Biochemist: What is the target, and where does the binder sit?

Structural biologist: It is a SnoaL-like domain-containing protein from an Acidobacteriota bacterium. The site spans a helix and tail near the C-terminus, a neighbouring loop and a stretch of strand.

Biochemist: The target sequence is: MATGETVHKEMLDAFNRRDFEAYRPLLHDDYTYTGGDGVEIVGPDAGVEVARGYATAIPDGRAEITMTCAQGDTAVCEFRVTGTHGGDLMGVAPTGKSLDLLVCNVIELRDGKVYREREYLDSLEMWVQLGVLRRPGQE

Our 69-residue minibinder starts as: SSFAEKAKEKAEEILEKYLKDKELVEKFKKLFRSRNFSPFSYVHIAVKVIQAERKGYDIEGIIDFFEKR

Structure prediction before any mutation:
């Protein structure tokens, strides 16, 4: 039975294996993705490219679920992404720095597939970890 | 490409509308025109720069970071 919790796990497991052939059929034909910066990506093929972009940027990256819950066709997943910044990440050339980010991901299912995905993270914390920003008061 | 150019224009519009430090708007526009970021990166960078300004970060240092890399 395809539940939101199961679908989230399958998405992250496929990402962790870099198995985008397994990732793609999880996405509805009318899928959209909204990332933490509020930019909307339309279409399931574009959604795969977002995931592939993260995989390229963090070649040793792993996503580990820390909490998940679902009601009806809506699911929430918190997970931790760890790895080394080894490829272009949203315009930042590889820094070699370690990443450790807490992410909250909300999906809505339609016909057992991911119809909407909204992903939330502290993108300024990401920039601090990469060295783009220095924390206020940090010397 | 036409898509990359539209992405730069959108990012510049966002900076012009929302970044308070208008001198830095012109510096970011120069950065965007001097670099070949992926088309999706321009808007992402612009949004993060505005968020960083709102939280009191040194946003001119962001320009220095990108110019050195």
């Amino acid at each position: 039975m395809a539940t939101g919790e199961t679908v989230h796990k399958e998405m992250l497991d496929a990402f962790n294996r870099r198995d985008f052939e397994a990732y793609r059929p999880l996405l509805h034909d009318d899928y959209t993705y909204t990332g933490g910066d509020g930019v909307e990506i339309v279409g399931p093929d574009a959604g795969v490219e977002v995931a592939r972009g993260y995989a390229t940027a963090i070649p040793d990256g792993r996503a580990e679920i820390t909490m998940t819950c679902a009601q009806g066709d809506t699911a929430v997943c918190e997970f931790r992404v760890t790895g080394t910044h080894g490829g272009d990440l949203m315009g930042v050339a590889p820094t070699g720095k370690s990443l450790d980010l807490l992410v909250c991901n909300v999906i809505e299912l339609r016909d057992g597939k991911v119809y909407r995905e909204r992903e939330y993270l502290d993108s300024l914390e990401m920039w601090v970890q990469l060295g783009v920003l220095r924390r206020p008061g940090q010397e | 490409s036409s898509f990359a150019e539209k992405a730069k224009e959108k990012a510049e519009e966002i900076l012009e509308k929302y970044l308070k430090d208008k001198e830095l708007v012109e510096k970011f526009k120069k950065l965007f025109r001097s670099r070949n970021f992926s088309p999706f990166s321009y808007v992402h960078i612009a949004v993060k720069v505005i968020q960083a300004e709102r939280k009191g970060y040194d946003i001119e240092g962001i320009i220095d970071f990108f110019e050195k890399r």

Structural biologist: These structures and outcomes are all model predictions, so experiments could tell a different story. Each round modifies the best design so far, the incumbent.

Biochemist: What does proline in place of Ile62 do?

Structural biologist: It comes out far behind in the prediction. This position in the binder's fourth helix keeps the target's Val132 and Leu133 but loses Trp127. Proline lacks a backbone amide hydrogen, so it probably disturbs the helix.

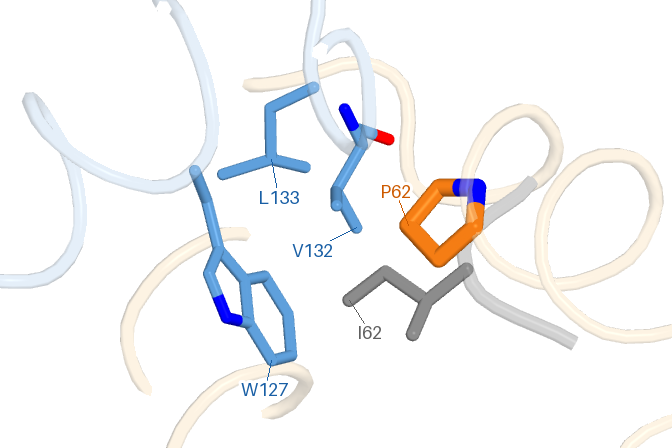
Proline (orange) in place of Ile62 (gray), with target Trp127, Val132 and Leu133 (blue). In every panel, a dashed line is a polar contact in that particular model; the discussion ignores those that don't recur across predictions.

Biochemist: And tryptophan in place of Phe37, leucine in place of Ile45 and serine in place of Gln51?

Structural biologist: Also far behind. The original residues rest against the target's Gly91, Trp127 and Leu124, respectively. The variant cannot be placed reliably, so contacts cannot explain the loss.

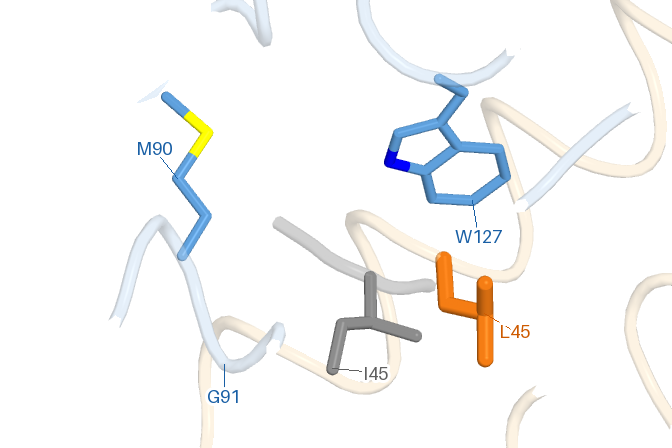
Leucine in place of Ile45, with target Met90, Gly91 and Trp127.

Biochemist: What about valine in place of Lys48?

Structural biologist: That comes out ahead in the prediction and becomes the incumbent. From the binder's third helix, valine keeps the target's Ser123 and Trp127 while giving up Leu124. A compact, uncharged side chain plausibly suits this largely nonpolar patch better than lysine.

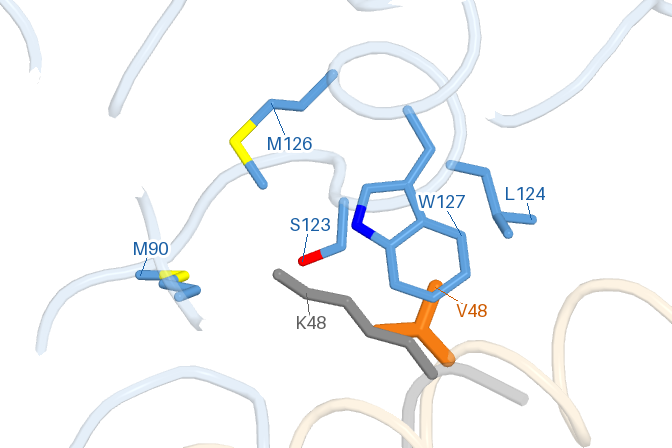
Valine in place of Lys48, with target Ser123, Leu124 and Trp127.

Biochemist: Tyrosine in place of Phe37?

Structural biologist: The two designs come out about level, so the incumbent stays. In this binder loop, phenylalanine lies against the target's Gly91, whereas tyrosine only grazes it. Gains and losses elsewhere may cancel.

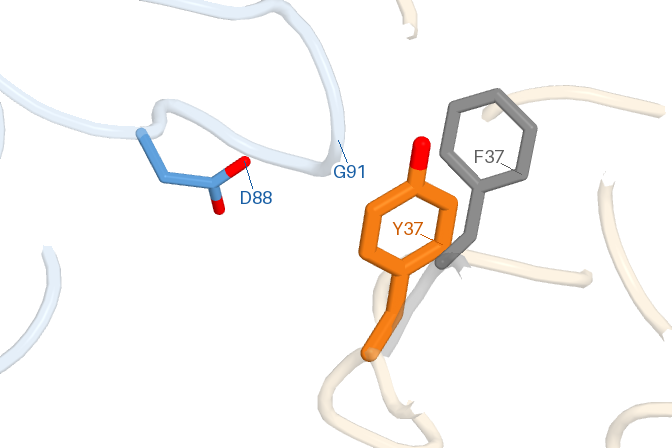
Tyrosine in place of Phe37, with target Asp88 and Gly91.

Biochemist: How about isoleucine in place of Val43, leucine in place of Phe65 and histidine in place of Phe66?

Structural biologist: The prediction puts that far behind, with no trustworthy binding arrangement. In the incumbent, Val43 meets the target's Val39, and the two fourth-helix rings cover target Val92, Trp127, Gly131 and Val132. Losing that cover could be costly, but no swap is isolated.

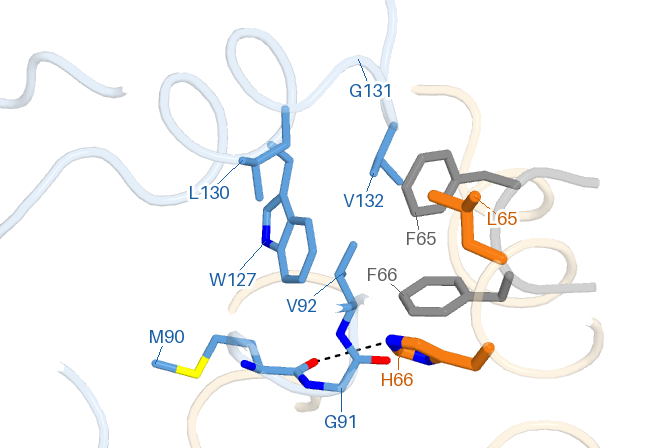
Leucine in place of Phe65 and histidine in place of Phe66, with target Val92, Trp127 and Val132.

Biochemist: Leucine in place of each of Ser41, Ala52 and Phe65?

Structural biologist: Far behind again, and its placement is uncertain. Beforehand, Ser41 hydrogen-bonds to the target's Gly91 backbone and Ala52 touches target Leu133. This round and the previous one share the Phe65 swap, which makes it a suspect, though the other leucines could cause crowding.

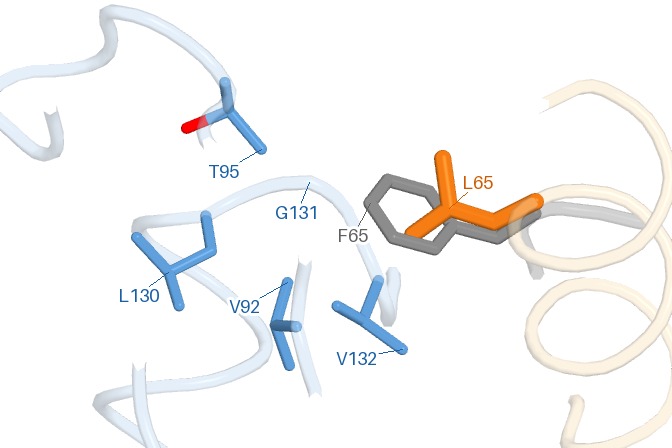
Leucine in place of Phe65, overlaid on the earlier design's pose, with target Val92, Gly131 and Val132.

Biochemist: What happens with tryptophan in place of Asp58?

Structural biologist: It comes out behind. The loop aspartate just brushes the target's Leu133, while tryptophan lies against target Arg134, with a hydrogen bond between their backbones. Those gains don't explain the result, though binder Phe65 does lose target Val92.

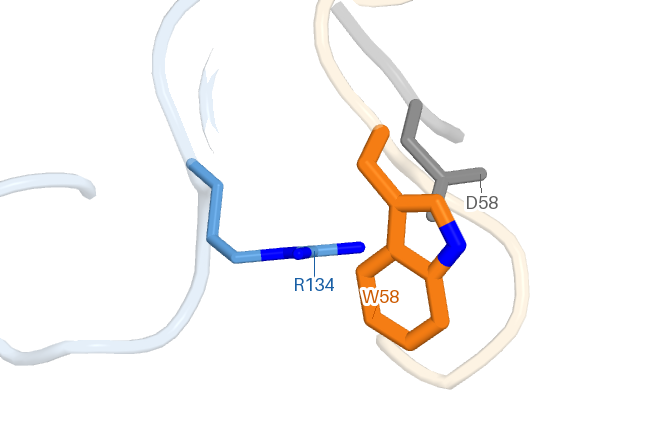
Tryptophan in place of Asp58, with target Arg134.

Biochemist: And isoleucine in place of Val49, with leucine in place of both Phe66 and Arg69?

Structural biologist: This round lands far behind. Binder positions 49 and 66 both leave the target's Trp127 and find no lasting partner. The new Leu69 reaches target Val92 and Ala93, apparently too little to compensate.

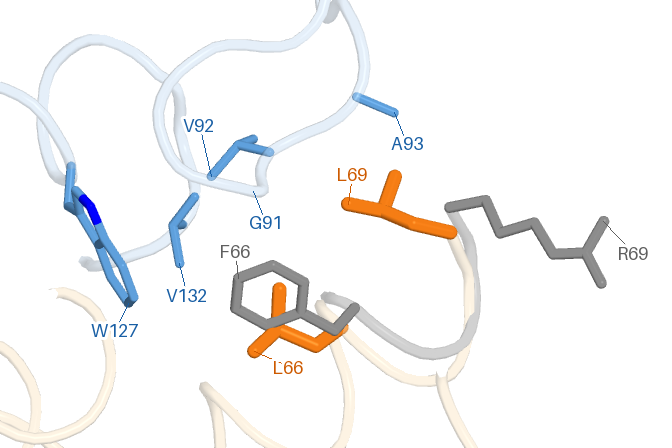
Leucine in place of both Arg69 and Phe66, with target Val92, Ala93 and Trp127.

Biochemist: Asparagine in place of Val47, lysine in place of Gln51 and alanine in place of Ile62?

Structural biologist: Together they come out ahead in the prediction, joining Val48 in the incumbent. Asn47 settles against the target's Asp37, which valine hardly reaches, and Lys51 forms a salt bridge to it while keeping target Leu124. Polar partners for that carboxylate may explain the gain. Ala62 loses target Trp127, as proline does, suggesting that proline's trouble goes beyond that contact.

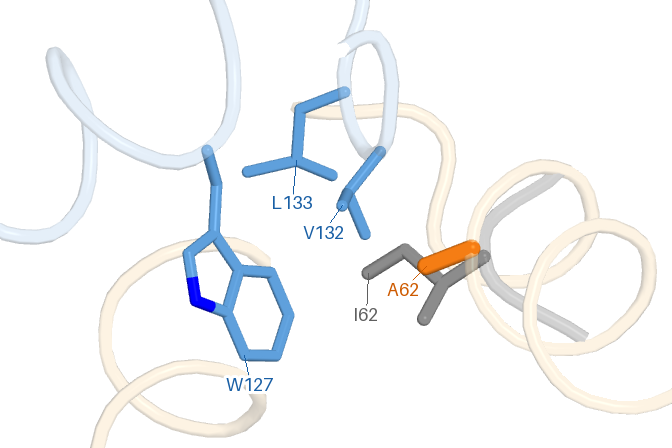
Alanine in place of Ile62, with target Trp127, Val132 and Leu133.

Biochemist: What of leucine in place of Phe40, phenylalanine in place of His44 and aspartate in place of Gly61?

Structural biologist: The prediction puts them ahead, and all three carry forward. Leu40 keeps the target's Ile41. Phe44 gives up histidine's hydrogen bond to target Trp127 but spreads from target Met90 onto Asp37, Val39, Ser123 and Met126. Where glycine offers little, Asp61 touches target Leu133 and forms a salt bridge with Arg134. Both broader packing and charge pairing could contribute.

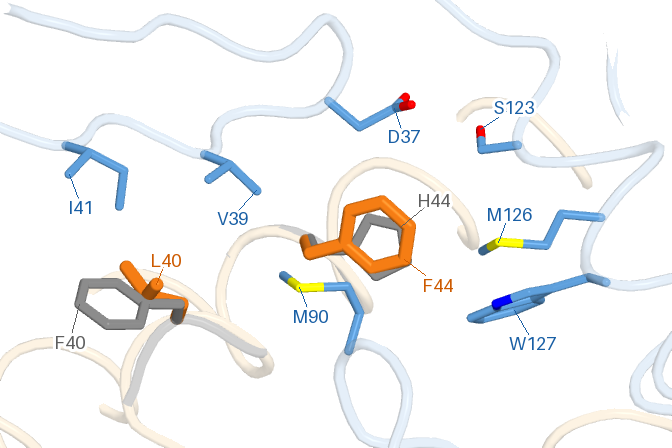
Phenylalanine in place of His44 and leucine in place of Phe40, with target Val39, Ile41, Met90 and Met126.

Biochemist: Alanine in place of Ser41, aspartate in place of Val43 and leucine in place of Phe44?

Structural biologist: That set falls far behind. Ala41 loses the hydrogen bond to the target's Gly91, and Leu44 trades target Asp37 and Val39 for Trp127. Asp43 brings a negative charge beside target Asp37, whose salt bridge with binder Lys51 disappears. Repulsion is one plausible cause.

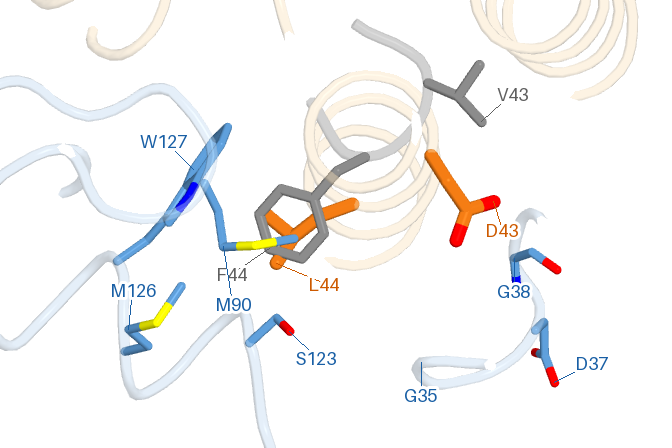
Leucine in place of Phe44 and aspartate in place of Val43, with target Asp37, Met90 and Trp127.

Biochemist: Asparagine in place of Arg69?

Structural biologist: About level, so arginine stays. The binder's terminal residue loses its hydrogen bond to the target's Pro94 backbone and merely skims target Ala93, so that bond seems dispensable.

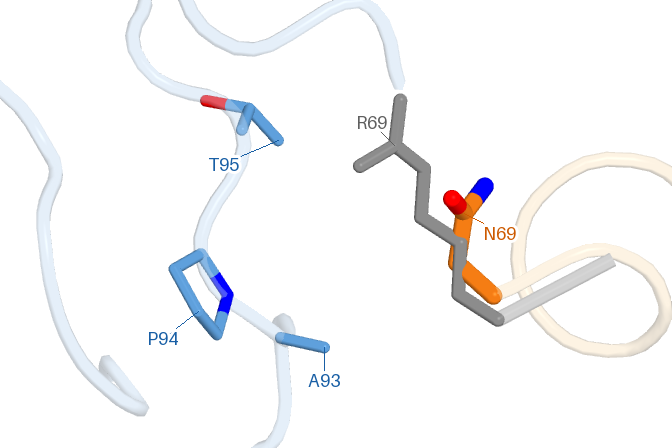
Asparagine in place of Arg69, with target Ala93, Pro94 and Thr95.

Biochemist: Glutamate in place of Lys6, glycine in place of Ser38 and asparagine in place of Lys55?

Structural biologist: The prediction is essentially a tie, and none is kept. Position 6 has no persistent target partner either way, and position 38 loses only a glancing touch on the target's Asp88. Asn55, like lysine, meets target Leu124.

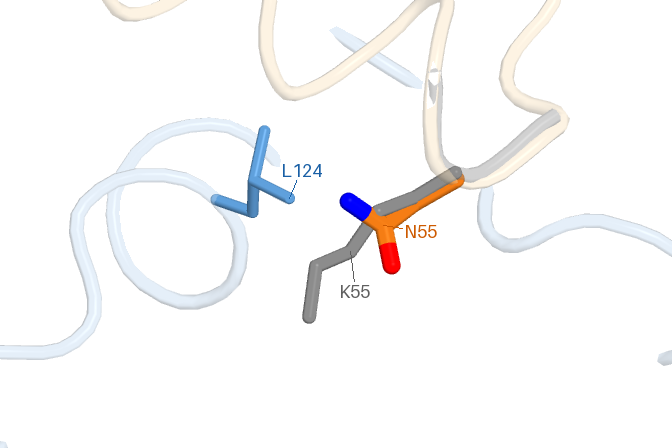
Asparagine in place of Lys55, with target Leu124.

Biochemist: How does isoleucine in place of Phe66 fare?

Structural biologist: It comes out far behind in the prediction. Phenylalanine spans the target's Val92, Trp127 and Val132, while isoleucine holds only Trp127. This single swap suggests that hydrophobicity alone is insufficient here, and that the ring's reach and flat shape matter.

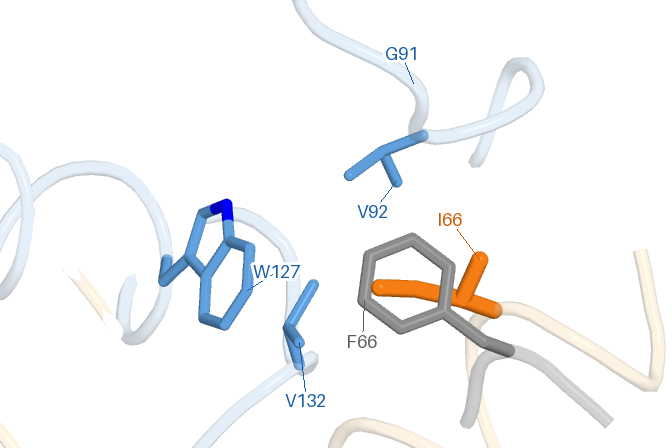
Isoleucine in place of Phe66, with target Val92, Trp127 and Val132.

Biochemist: And tyrosine in place of Phe37 on this incumbent?

Structural biologist: Roughly level once more, so phenylalanine remains. Both rings sit against the target's Gly91, and the hydroxyl appears to add nothing.

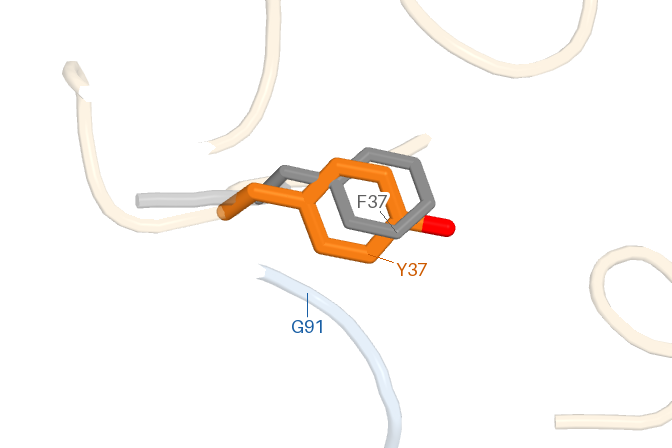
Tyrosine in place of Phe37, with target Gly91.

Biochemist: Tyrosine in place of Phe44, threonine in place of Val48 and methionine in place of Lys55?

Structural biologist: They come out far behind. Tyr44 hydrogen-bonds to the target's Gly36 backbone but loses target Val39, Ser123 and Met126. Thr48 hydrogen-bonds to target Ser123, Met55 keeps target Leu124, and binder Asn47 lets go of target Asp37. The new hydrogen bonds may not repay the cost of burying hydroxyls and disturbing the packing.

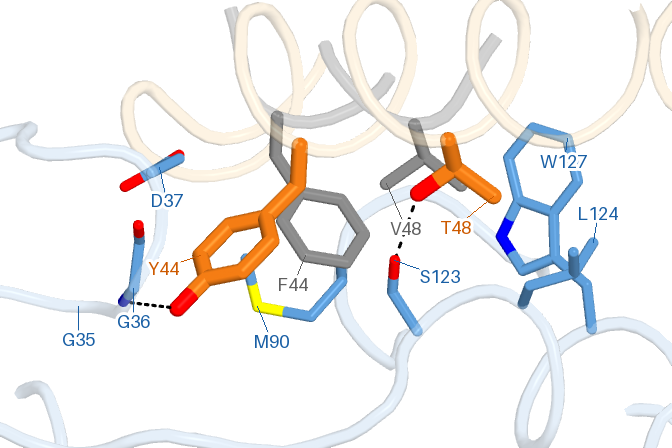
Tyrosine in place of Phe44 and threonine in place of Val48, with target Gly36, Asp37, Met90 and Ser123.

Biochemist: Which design is best overall?

Structural biologist: The incumbent carrying Leu40, Phe44, Asn47, Val48, Lys51, Asp61 and Ala62. It comes out far ahead of the start in the prediction, with a confidently modelled interface.

Its sequence is: SSFAEKAKEKAEEILEKYLKDKELVEKFKKLFRSRNFSPLSYVFIANVVIKAERKGYDIEDAIDFFEKR

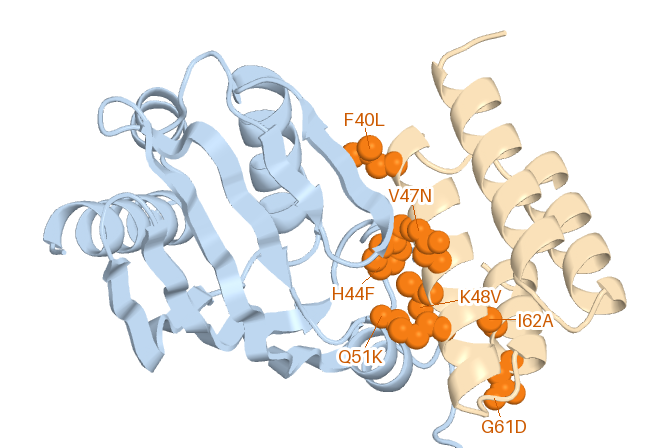
The whole final complex, with the target pale blue, the binder pale orange and side chains that differ from the start as orange spheres.

Biochemist: So what does this target want from a binder?

Structural biologist: The predictions favor a nonpolar core around the target's Trp127, supplied by binder Ile45, Val48, Val49 and Phe66. Single swaps give the clearest support for valine over lysine at 48 and the aromatic ring at 66. Binder Phe44 extends the core over target Met90 and Met126, Phe65 covers target Val92 and Val132, and Tyr57, never varied, lies along the target's tail.

Around that core, they favor complementary polar groups: Asn47 and Lys51 at the target's Asp37, Asp61 at its Arg134, and Ser41 at its Gly91 backbone. Support for these, as for Phe44 and Phe65, comes only from combined swaps. Binder positions 37 and 69 tolerate tyrosine and asparagine, respectively.

The predictions argue against proline at 62, tryptophan at 58 and an aliphatic residue at 66. Less certainly, they disfavor negative charge beside the target's Asp37 and hydroxyls at binder positions 44 and 48, even when those hydroxyls find hydrogen-bond partners.